A binder at this site on the MoaD/ThiS family protein from Parvularcula marina faced a mixed surface. Aliphatic side chains and a tyrosine lay among acidic groups and an arginine, so an antibody Fv had to cover the nonpolar parts while leaving nearby charges with partners or water. All structures and binding outcomes here are predictions, with no affinity measurements behind them.

Target sequence: MLRVVLYGKFVDLAGEPDFALKLPQAEMSVEEVVSLIAETRGDLAVELGKESTRIAVNDVLDVTGPRLTDGDEIAFLPPVSGG

Starting Fv: VH: DVQLQESGPSLVKPSQTLSLTCSVTGDIEDVLFDSWIRKFPGNRLEYMGYVINEKIKGYNPSLKSRISITRDTSKNQYYLDLNSVTTEDTATYYCANLDLDYWGQGTLVTVSA VL: DIVLTQSPATLSVTPGNSVSLSCRASQSVGTKLHWYQQKSHESPRLLIKFASELESGIPSRFSGSGSGTDFTLSINSVETEDFGMYFCQQSFNGLYTFGGGTKLEIK

A model of the two together, with the target as the first chain:
Amino acid sequence: MLRVVLYGKFVDLAGEPDFALKLPQAEMSVEEVVSLIAETRGDLAVELGKESTRIAVNDVLDVTGPRLTDGDEIAFLPPVSGG
Amino acid sequence: DVQLQESGPSLVKPSQTLSLTCSVTGDIEDVLFDSWIRKFPGNRLEYMGYVINEKIKGYNPSLKSRISITRDTSKNQYYLDLNSVTTEDTATYYCANLDLDYWGQGTLVTVSA
Amino acid sequence: DIVLTQSPATLSVTPGNSVSLSCRASQSVGTKLHWYQQKSHESPRLLIKFASELESGIPSRFSGSGSGTDFTLSINSVETEDFGMYFCQQSFNGLYTFGGGTKLEIK
């Protein structure tokens, strides 16, 4: 399971601060994870996919080109003025 | 809207710790992440680091052993501590959000014997 | 570190003329390049985010372009209120850096 953590307005949009995501592959890109989220949470996925959205992987901000696997944590951080 | 305001001493002696506070007011429920930036004489800007929460924080490697950024969410305050200062740390210090689109007014700190 | 090199260091212009300011990154930053204005005795003000997105409240005479390593801030018909320092800043990774700045001054 990949843990998805949400901040700010994304919490309100999802109705929860975090959730687990079952990965269909051994490893996935951020774009592939957002596409997976879109299958059940289209409105959330649109916001998560914006260029203004920041990410942290295993508490590291702005990781370049991460390959996400089971046991990882990805956090999505919105811009301040988005709300 | 969000407003940020720096506060702290304007004069610090060499080898002391420079301690500044960023106070945040306004629409704080839109998760605000605090960054610290300084501007040296001669207009050079240096990003010092950020705090998102107790787990996610980062420091400029040039400062790594001397800098600490912490937060008190109950007071809506963020703190900069810079240890072992020298005259090279004389600068205007700004707090800002993570995206650097909201800035405080800045506070000049002079390090002088 | 990702080094941002701004040119020219100083740009003298007569109000009403148009100018372009350059920022070059030492490695690709995609579109994660932002432009700030800082007037005397003021804090930096965000003008352009993500290379080309005009920040709310910024006059439309400001525009940005570029991607990868080469970026341009354009000011169409400079006004007297536009004089000051201009900085680029990258957010490609968690260690932000700023360019050395361009001073825009009256000719």
């Amino acid at each position: 399971m990949l843990r998805v953590v949400l901040y700010g307005k994304f919490v309100d949009l999802a109705g929860e601060p975090d959730f687990a995501l079952k990965l269909p592959q051994a490893e996935m890109s951020v774009e592939e994870v957002v596409s997976l989220i879109a299958e059940t949470r289209g409105d959330l996925a649109v916001e998560l996919g914006k260029e203004s959205t920041r990410i942290a992987v295993n508490d590291v901000l702005d990781v370049t080109g991460p390959r996400l696997t089971d046991g990882d944590e990805i956090a999505f951080l919105p811009p301040v003025s988005g709300g | 809207d969000v407003q940020l305001q720096e506060s702290g001493p304007s004069l610090v002696k060499p080898s002391q710790t420079l301690s500044l506070t960023c106070s945040v007011t306004g629409d704080i429920e839109d998760v605000l992440f605090d960054s610290w930036i300084r501007k040296f004489p001669g207009n050079r800007l240096e990003y010092m680091g950020y705090v998102i929460n107790e787990k996610i924080k980062g420091y400029n490697p040039s400062l790594k052993s001397r800098i600490s950024i912490t937060r008190d969410t109950s007071k809506n305050q963020y703190y900069l501590d810079l240890n072992s200062v020298t005259t090279e740390d004389t600068a205007t210090y700004y707090c800002a959000n993570l995206d650097l689109d909201y800035w405080g007014q800045g506070t000049l700190v002079t390090v002088s014997a | 570190d990702i080094v941002l090199t701004q040119s020219p260091a100083t740009l003298s212009v007569t109000p009403g003329n148009s100018v372009s300011l350059s920022c070059r990154a030492s490695q690709s930053v995609g579109t994660k390049l932002h432009w700030y204005q800082q007037k005397s005795h003021e804090s930096p003000r965000l003008l352009i985010k993500f290379a080309s997105e005009l920040e709310s409240g910024i006059p439309s005479r400001f525009s940005g372009s570029g991607s990868g390593t080469d970026f341009t801030l354009s000011i169409n018909s400079v006004e007297t209120e536009d004089f000051g320092m201009y900085f680029c800043q990258q957010s490609f990774n968690g260690l932000y850096t700023f360019g050395g700045g361009t001073k825009l001054e009256i000719k």

H: and L: mark the binder's heavy and light chains, and unprefixed residues belong to the target. Numbering is sequential along each chain.

In the starting model, H:F33, H:Y50 and H:I52 covered strand residues Y7 and L77 and loop residue L61, while H:L32 and H:Y102 lay against V80. H:K55 formed salt bridges with D59 and E73, and H:D99 with R54. The light chain met E51, S52, R54 and T64. This design was the initial baseline, and each mutant was compared with the baseline it was made from.

The first mutant, H:E29→V with H:N53→D, was predicted to bind more tightly and became the baseline. Position H:29 in CDR-H1 had no steady target contact with either side chain. In CDR-H2, the aspartate kept the asparagine's hydrogen bond to Y7 and also packed against that residue, as H:I52 now did. A carboxylate is a strong acceptor for a tyrosine hydroxyl, which may explain the gain, although the substitutions were not tested separately.

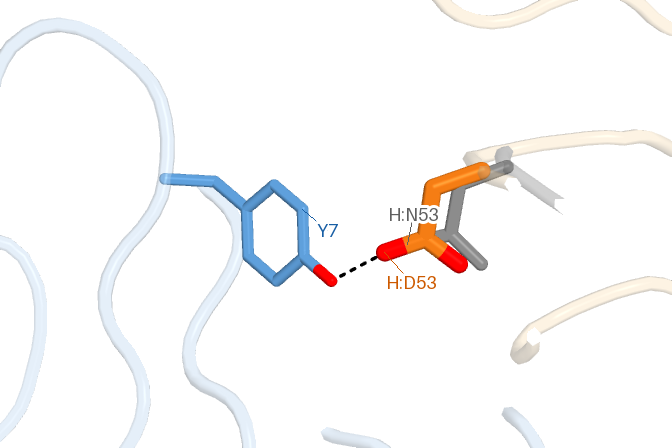
H:N53→D beside target Y7, with the old side chain in gray, the new one in orange and the target in blue. Dashes in these pictures mark polar contacts in a single prediction; some don't hold up in repeat predictions, and the text doesn't count them.

Combining H:F33→P, H:K55→V, H:L98→T and L:F50→Y gave a mutant that came out far behind in the prediction. It could not be placed reliably on the target. In the baseline, H:F33 had covered Y7 and L77, H:K55 had paired with E73, H:L98 had rested on R54 and L61, and L:F50 on E51. Losing an aromatic ring, a charge and a leucine together probably removed too much support.

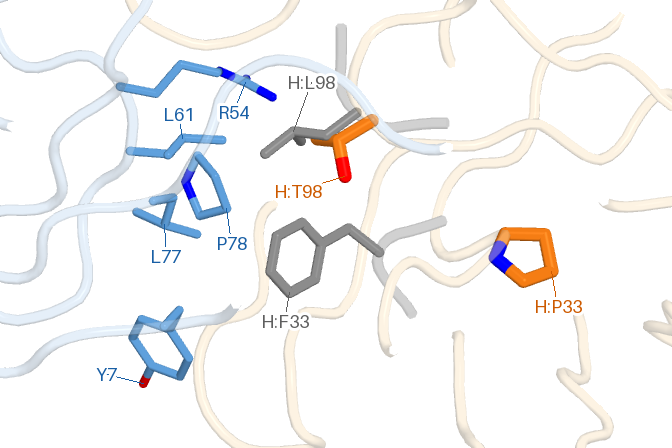
H:L98→T and H:F33→P, with target Y7, R54, L61, L77 and P78.

With H:D30→M, H:Y50→R, H:Y102→Q and L:N93→R, predicted binding was much weaker, and no dependable binding mode emerged. H:D30 had only grazed S81, and L:N93 had brushed L61 and D62. The tyrosines had firmer roles, H:Y50 against L61 and H:Y102 against V80. Putting charged or polar groups against those aliphatic residues was a plausible cause of the loss.

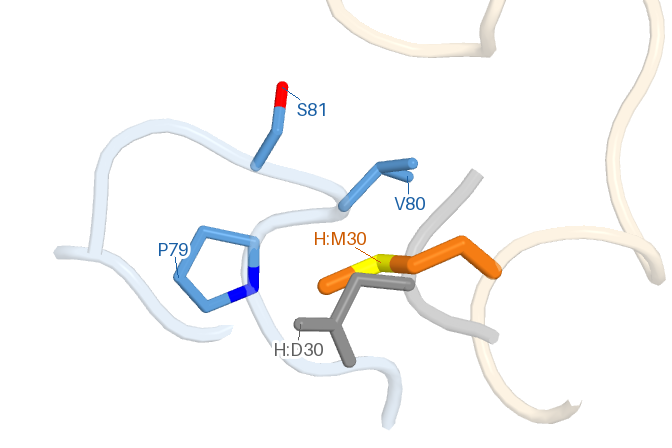
H:D30→M near target P79, V80 and S81.

The mutant carrying H:Y50→A, L:T31→I, L:K32→I and L:S91→K came out behind in the prediction. Alanine hardly reached L61, and isoleucine could not reproduce the hydrogen bond from L:T31 to E51. L:32 traded a faint contact with T64 for one with E51, and L:91 lost its light touch on D62. The Fv shifted, H:F33 left Y7 and L77 for V80, and H:I52 lost Y7. New contacts from H:I56 to L61 and between the H:K57 and D59 backbones apparently did not compensate.

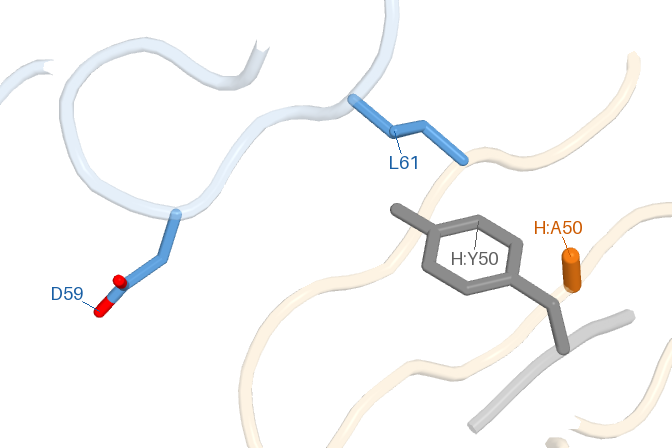
H:Y50→A beside target D59 and L61.

H:D30→N, H:I52→L, H:D53→S and L:S91→A together were predicted to bind more weakly. H:I52 had spanned Y7, L61 and L77, whereas its isomer leucine kept only L77. Serine at H:53 gave up the hydrogen bond and barely reached Y7. The other two positions had been marginal contacts. Elsewhere, L:F92 lost its packing on T64, while contacts formed with G82, D62 and R54. The looser hold around Y7 seemed the likeliest explanation.

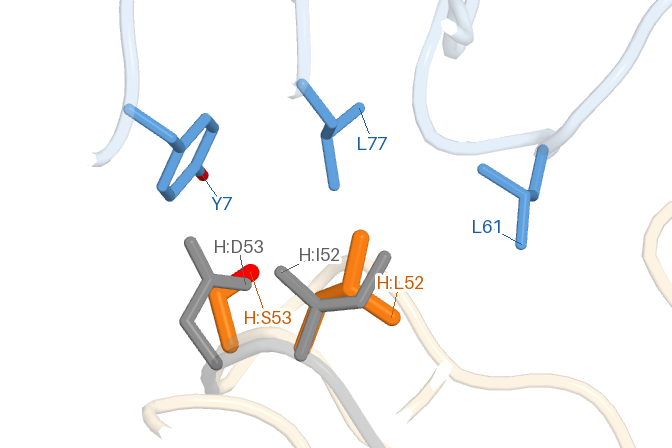
H:I52→L and H:D53→S, with target Y7, L61 and L77.

For H:F33→H, H:Y50→R, H:Y102→F and L:Y96→G, the prediction put the mutant far behind. Its position on the target was too uncertain to assign contacts. The set made the residues facing Y7, L77 and L61 more polar, altered the ring on V80, and deleted the side chain that had hydrogen-bonded to R54 and D62. Both mutants with H:R50 had now lost a defined pose, casting suspicion on a charge beside L61 without isolating it.

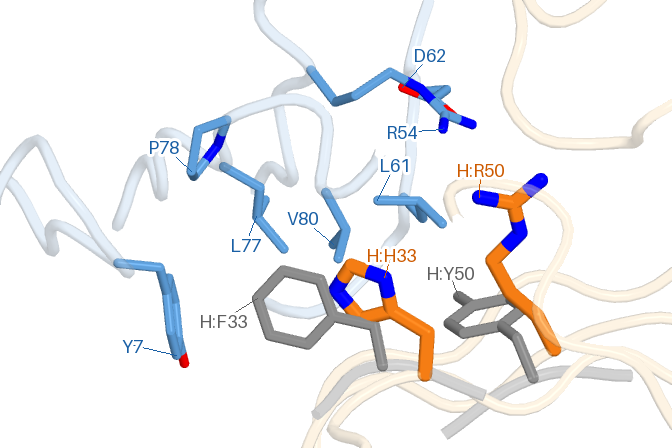
H:Y50→R and H:F33→H, with target Y7, R54, L61, D62, L77, P78 and V80.

A mutant with H:I52→S, H:D53→Q, H:I56→V and L:G94→T was predicted to bind far more weakly. Again there was no trustworthy pose. The CDR-H2 substitutions shrank both isoleucines, including H:I56 over A56 and D59, and replaced the carboxylate at Y7 with a longer amide. In CDR-L3, L:G94 had made a backbone hydrogen bond with L61, which the less flexible threonine may have disturbed.

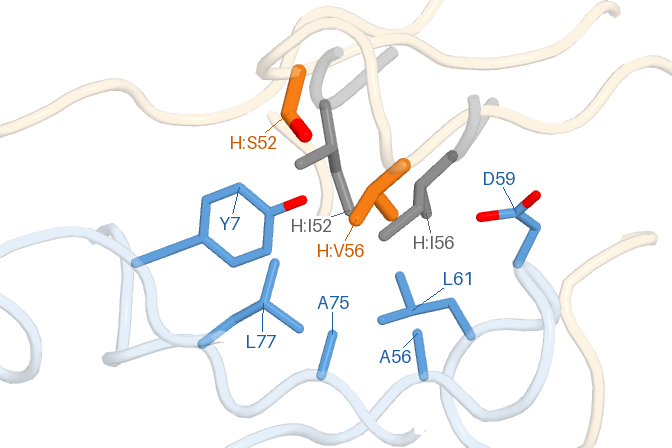
H:I56→V and H:I52→S, with target Y7, A56, D59, L61, A75 and L77.

H:Y50→L on its own came out behind in the prediction. Leucine still packed against L61, but the Fv moved and H:L98 lost its own contact there. The move also separated the like charges of L:E53 and E51, without a net benefit. Hydrophobicity alone therefore seemed insufficient at H:50. The broad tyrosine ring may have set the spacing between the proteins, consistent with the shift in the alanine-containing mutant.

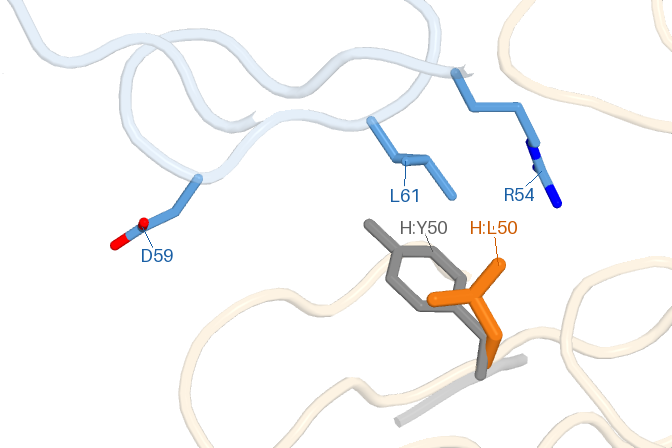
H:Y50→L beside target R54, D59 and L61.

Weaker binding was predicted for H:D30→S, L:K32→H, L:E53→M and L:N93→R. H:30 still skimmed S81, L:32 lost its faint contact with T64, and the arginine at L:93 only brushed D62 and T64. Methionine removed the like-charge pairing with E51 but found no partner. H:N97 also lost its packing on V80. These small changes offered no clear explanation for the result.

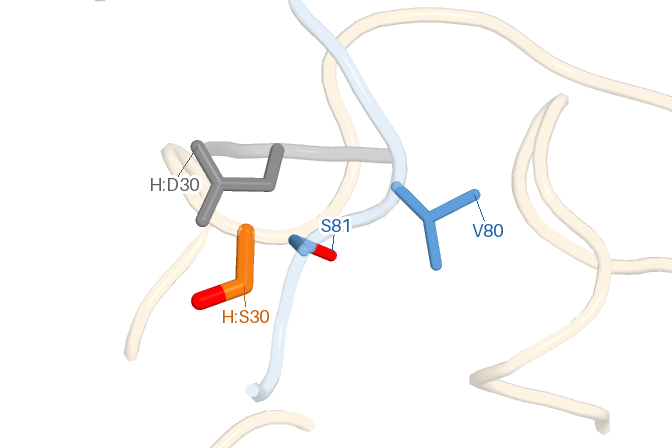
H:D30→S near target V80 and S81.

The single substitution H:V31→E left predicted binding about unchanged. Valine at this CDR-H1 position had barely reached V80, and glutamate instead hydrogen-bonded to the backbone of G8. Such a bond competes with water and may bring little net gain. The baseline was kept.

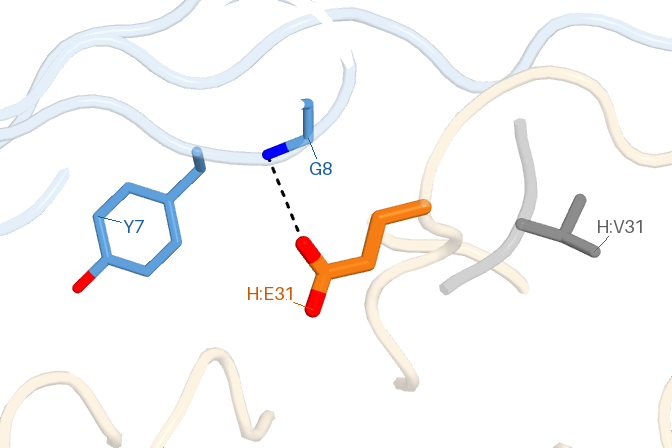
H:V31→E near target Y7 and G8, with the old binder laid onto the new pose.

The combination of H:I56→V, L:F50→L, L:S91→N and L:F92→Y fell behind in the prediction. Valine kept D59 but no longer covered A56, where isoleucine's extra carbon had presumably helped. Leucine at L:50 still lay against E51, and asparagine at L:91 only grazed R54 and D62. Tyrosine at L:92 retained the packing on T64 but not the backbone hydrogen bond. Any of these changes could have contributed.

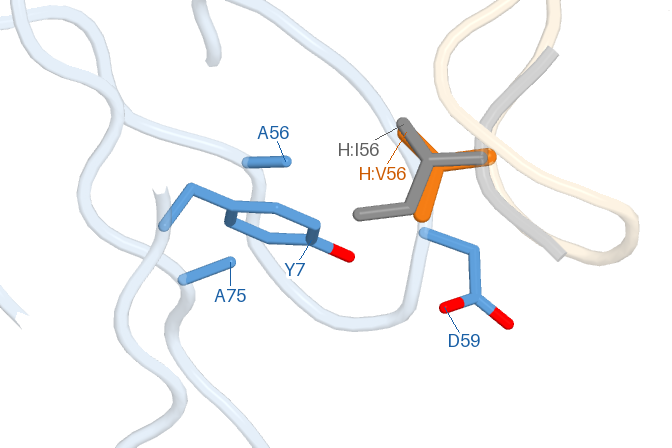
H:I56→V, with target Y7, A56, D59 and A75.

H:V31→E joined by L:F92→L, L:N93→T and L:L95→I was predicted to bind more tightly, and all four substitutions entered the baseline. Here the glutamate only brushed K9 and V80. L:92 gave up its packing and backbone hydrogen bond at T64, leaving both it and L:93 in light contact with D62 and T64. L:95 had no steady contact before or after. Because H:V31→E alone had been neutral, the CDR-L3 changes probably mattered, but the contacts did not show how.

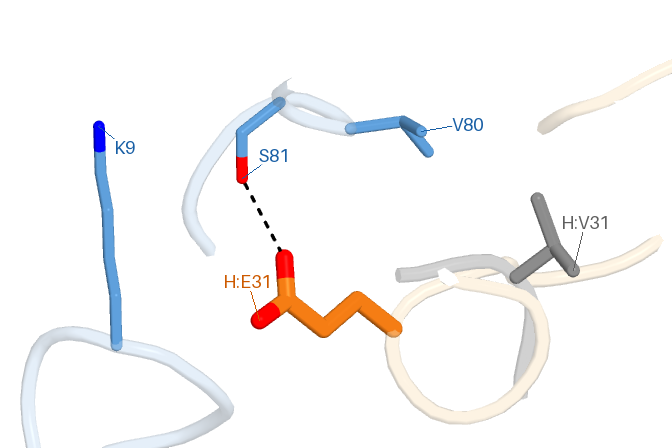
H:V31→E near target K9, V80 and S81.

L:Y96→S alone came out far ahead in the prediction and was carried forward. The CDR-L3 tyrosine had packed against R54 and hydrogen-bonded to it, whereas serine made no steady target contact. With the ring gone, the backbone of H:L98 gained a hydrogen bond to R54. The tyrosine may have crowded the arginine or held it away from a better arrangement with CDR-H3. The earlier L:Y96→G had come with three heavy-chain substitutions, which could have masked any benefit of a small residue.

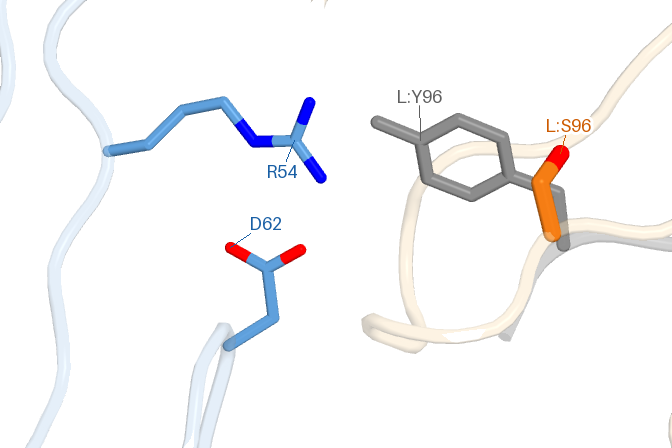
L:Y96→S beside target R54 and D62.

The pair H:L32→M and H:D34→F came out roughly level in the prediction, so the baseline stayed. Methionine packed on V80 as leucine had, suggesting that either nonpolar side chain could serve. H:34 had no steady target contact in either form. H:E31 gained a hydrogen bond to the G8 backbone, again with no evident advantage.

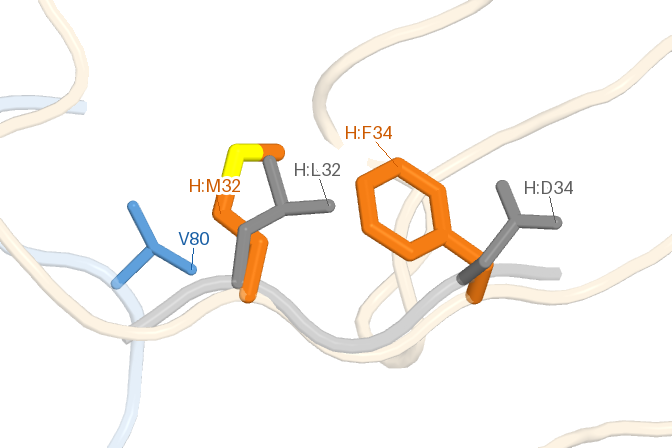
H:L32→M and H:D34→F, with target V80.

With H:D53→L as its only substitution, the next mutant was predicted to bind much more weakly. Leucine is similar in size to aspartate and still packed against Y7, but it could not form the hydrogen bond. H:F33, H:I52 and H:I56 all lost their packing on Y7 as well. The polar contact thus appeared to hold the tyrosine where several nonpolar side chains could reach it.

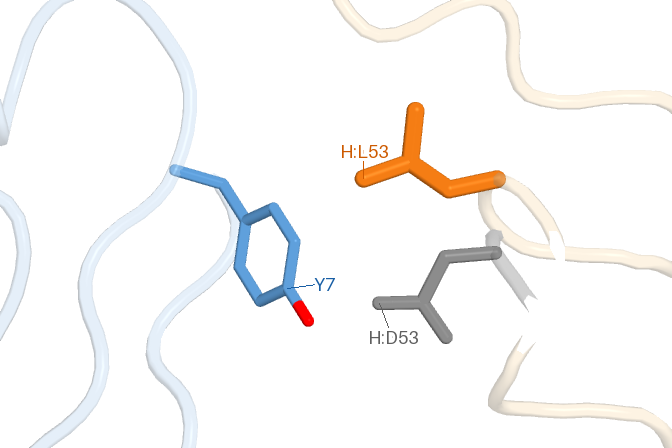
H:D53→L beside target Y7.

The best design overall was the baseline reached with L:Y96→S. It carried H:E29→V, H:V31→E, H:N53→D, L:F92→L, L:N93→T, L:L95→I and L:Y96→S. It was predicted to bind far more tightly than the starting Fv, with a confidently modelled interface.

Final Fv: VH: DVQLQESGPSLVKPSQTLSLTCSVTGDIVDELFDSWIRKFPGNRLEYMGYVIDEKIKGYNPSLKSRISITRDTSKNQYYLDLNSVTTEDTATYYCANLDLDYWGQGTLVTVSA VL: DIVLTQSPATLSVTPGNSVSLSCRASQSVGTKLHWYQQKSHESPRLLIKFASELESGIPSRFSGSGSGTDFTLSINSVETEDFGMYFCQQSLTGISTFGGGTKLEIK

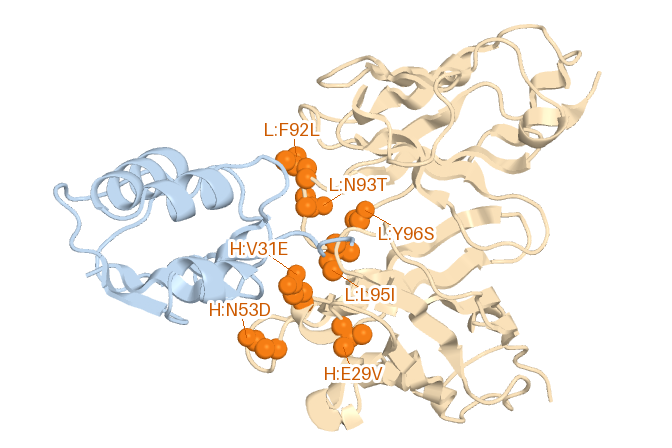
The whole final complex, with the target in pale blue, the binder in pale orange and side chains that differ from the start as orange spheres.

The predictions favored a short hydrogen-bonding side chain at H:53, with aspartate in the best design, engaging Y7 amid the nonpolar H:F33, H:I52 and H:I56. Those residues also covered L77 and A56. At L61 they favored tyrosine at H:50, supported by H:L98. At R54 they favored a small residue at L:96, with the H:L98 backbone and the H:D99 carboxylate as the arginine's partners.

Around this core, the best design kept nonpolar packing on V80 from H:I28, H:L32 and H:Y102, salt bridges from H:K55 to D59 and E73, a hydrogen bond from L:T31 to E51, and L:F50 against E51 and S52. Most of these were not tested individually. The clearest things to avoid were leucine at H:53 or H:50 and a tyrosine ring at L:96. Evidence from combined substitutions also argued, less firmly, against arginine at H:50 and against shrinking or reshaping H:F33 and the CDR-H2 isoleucines.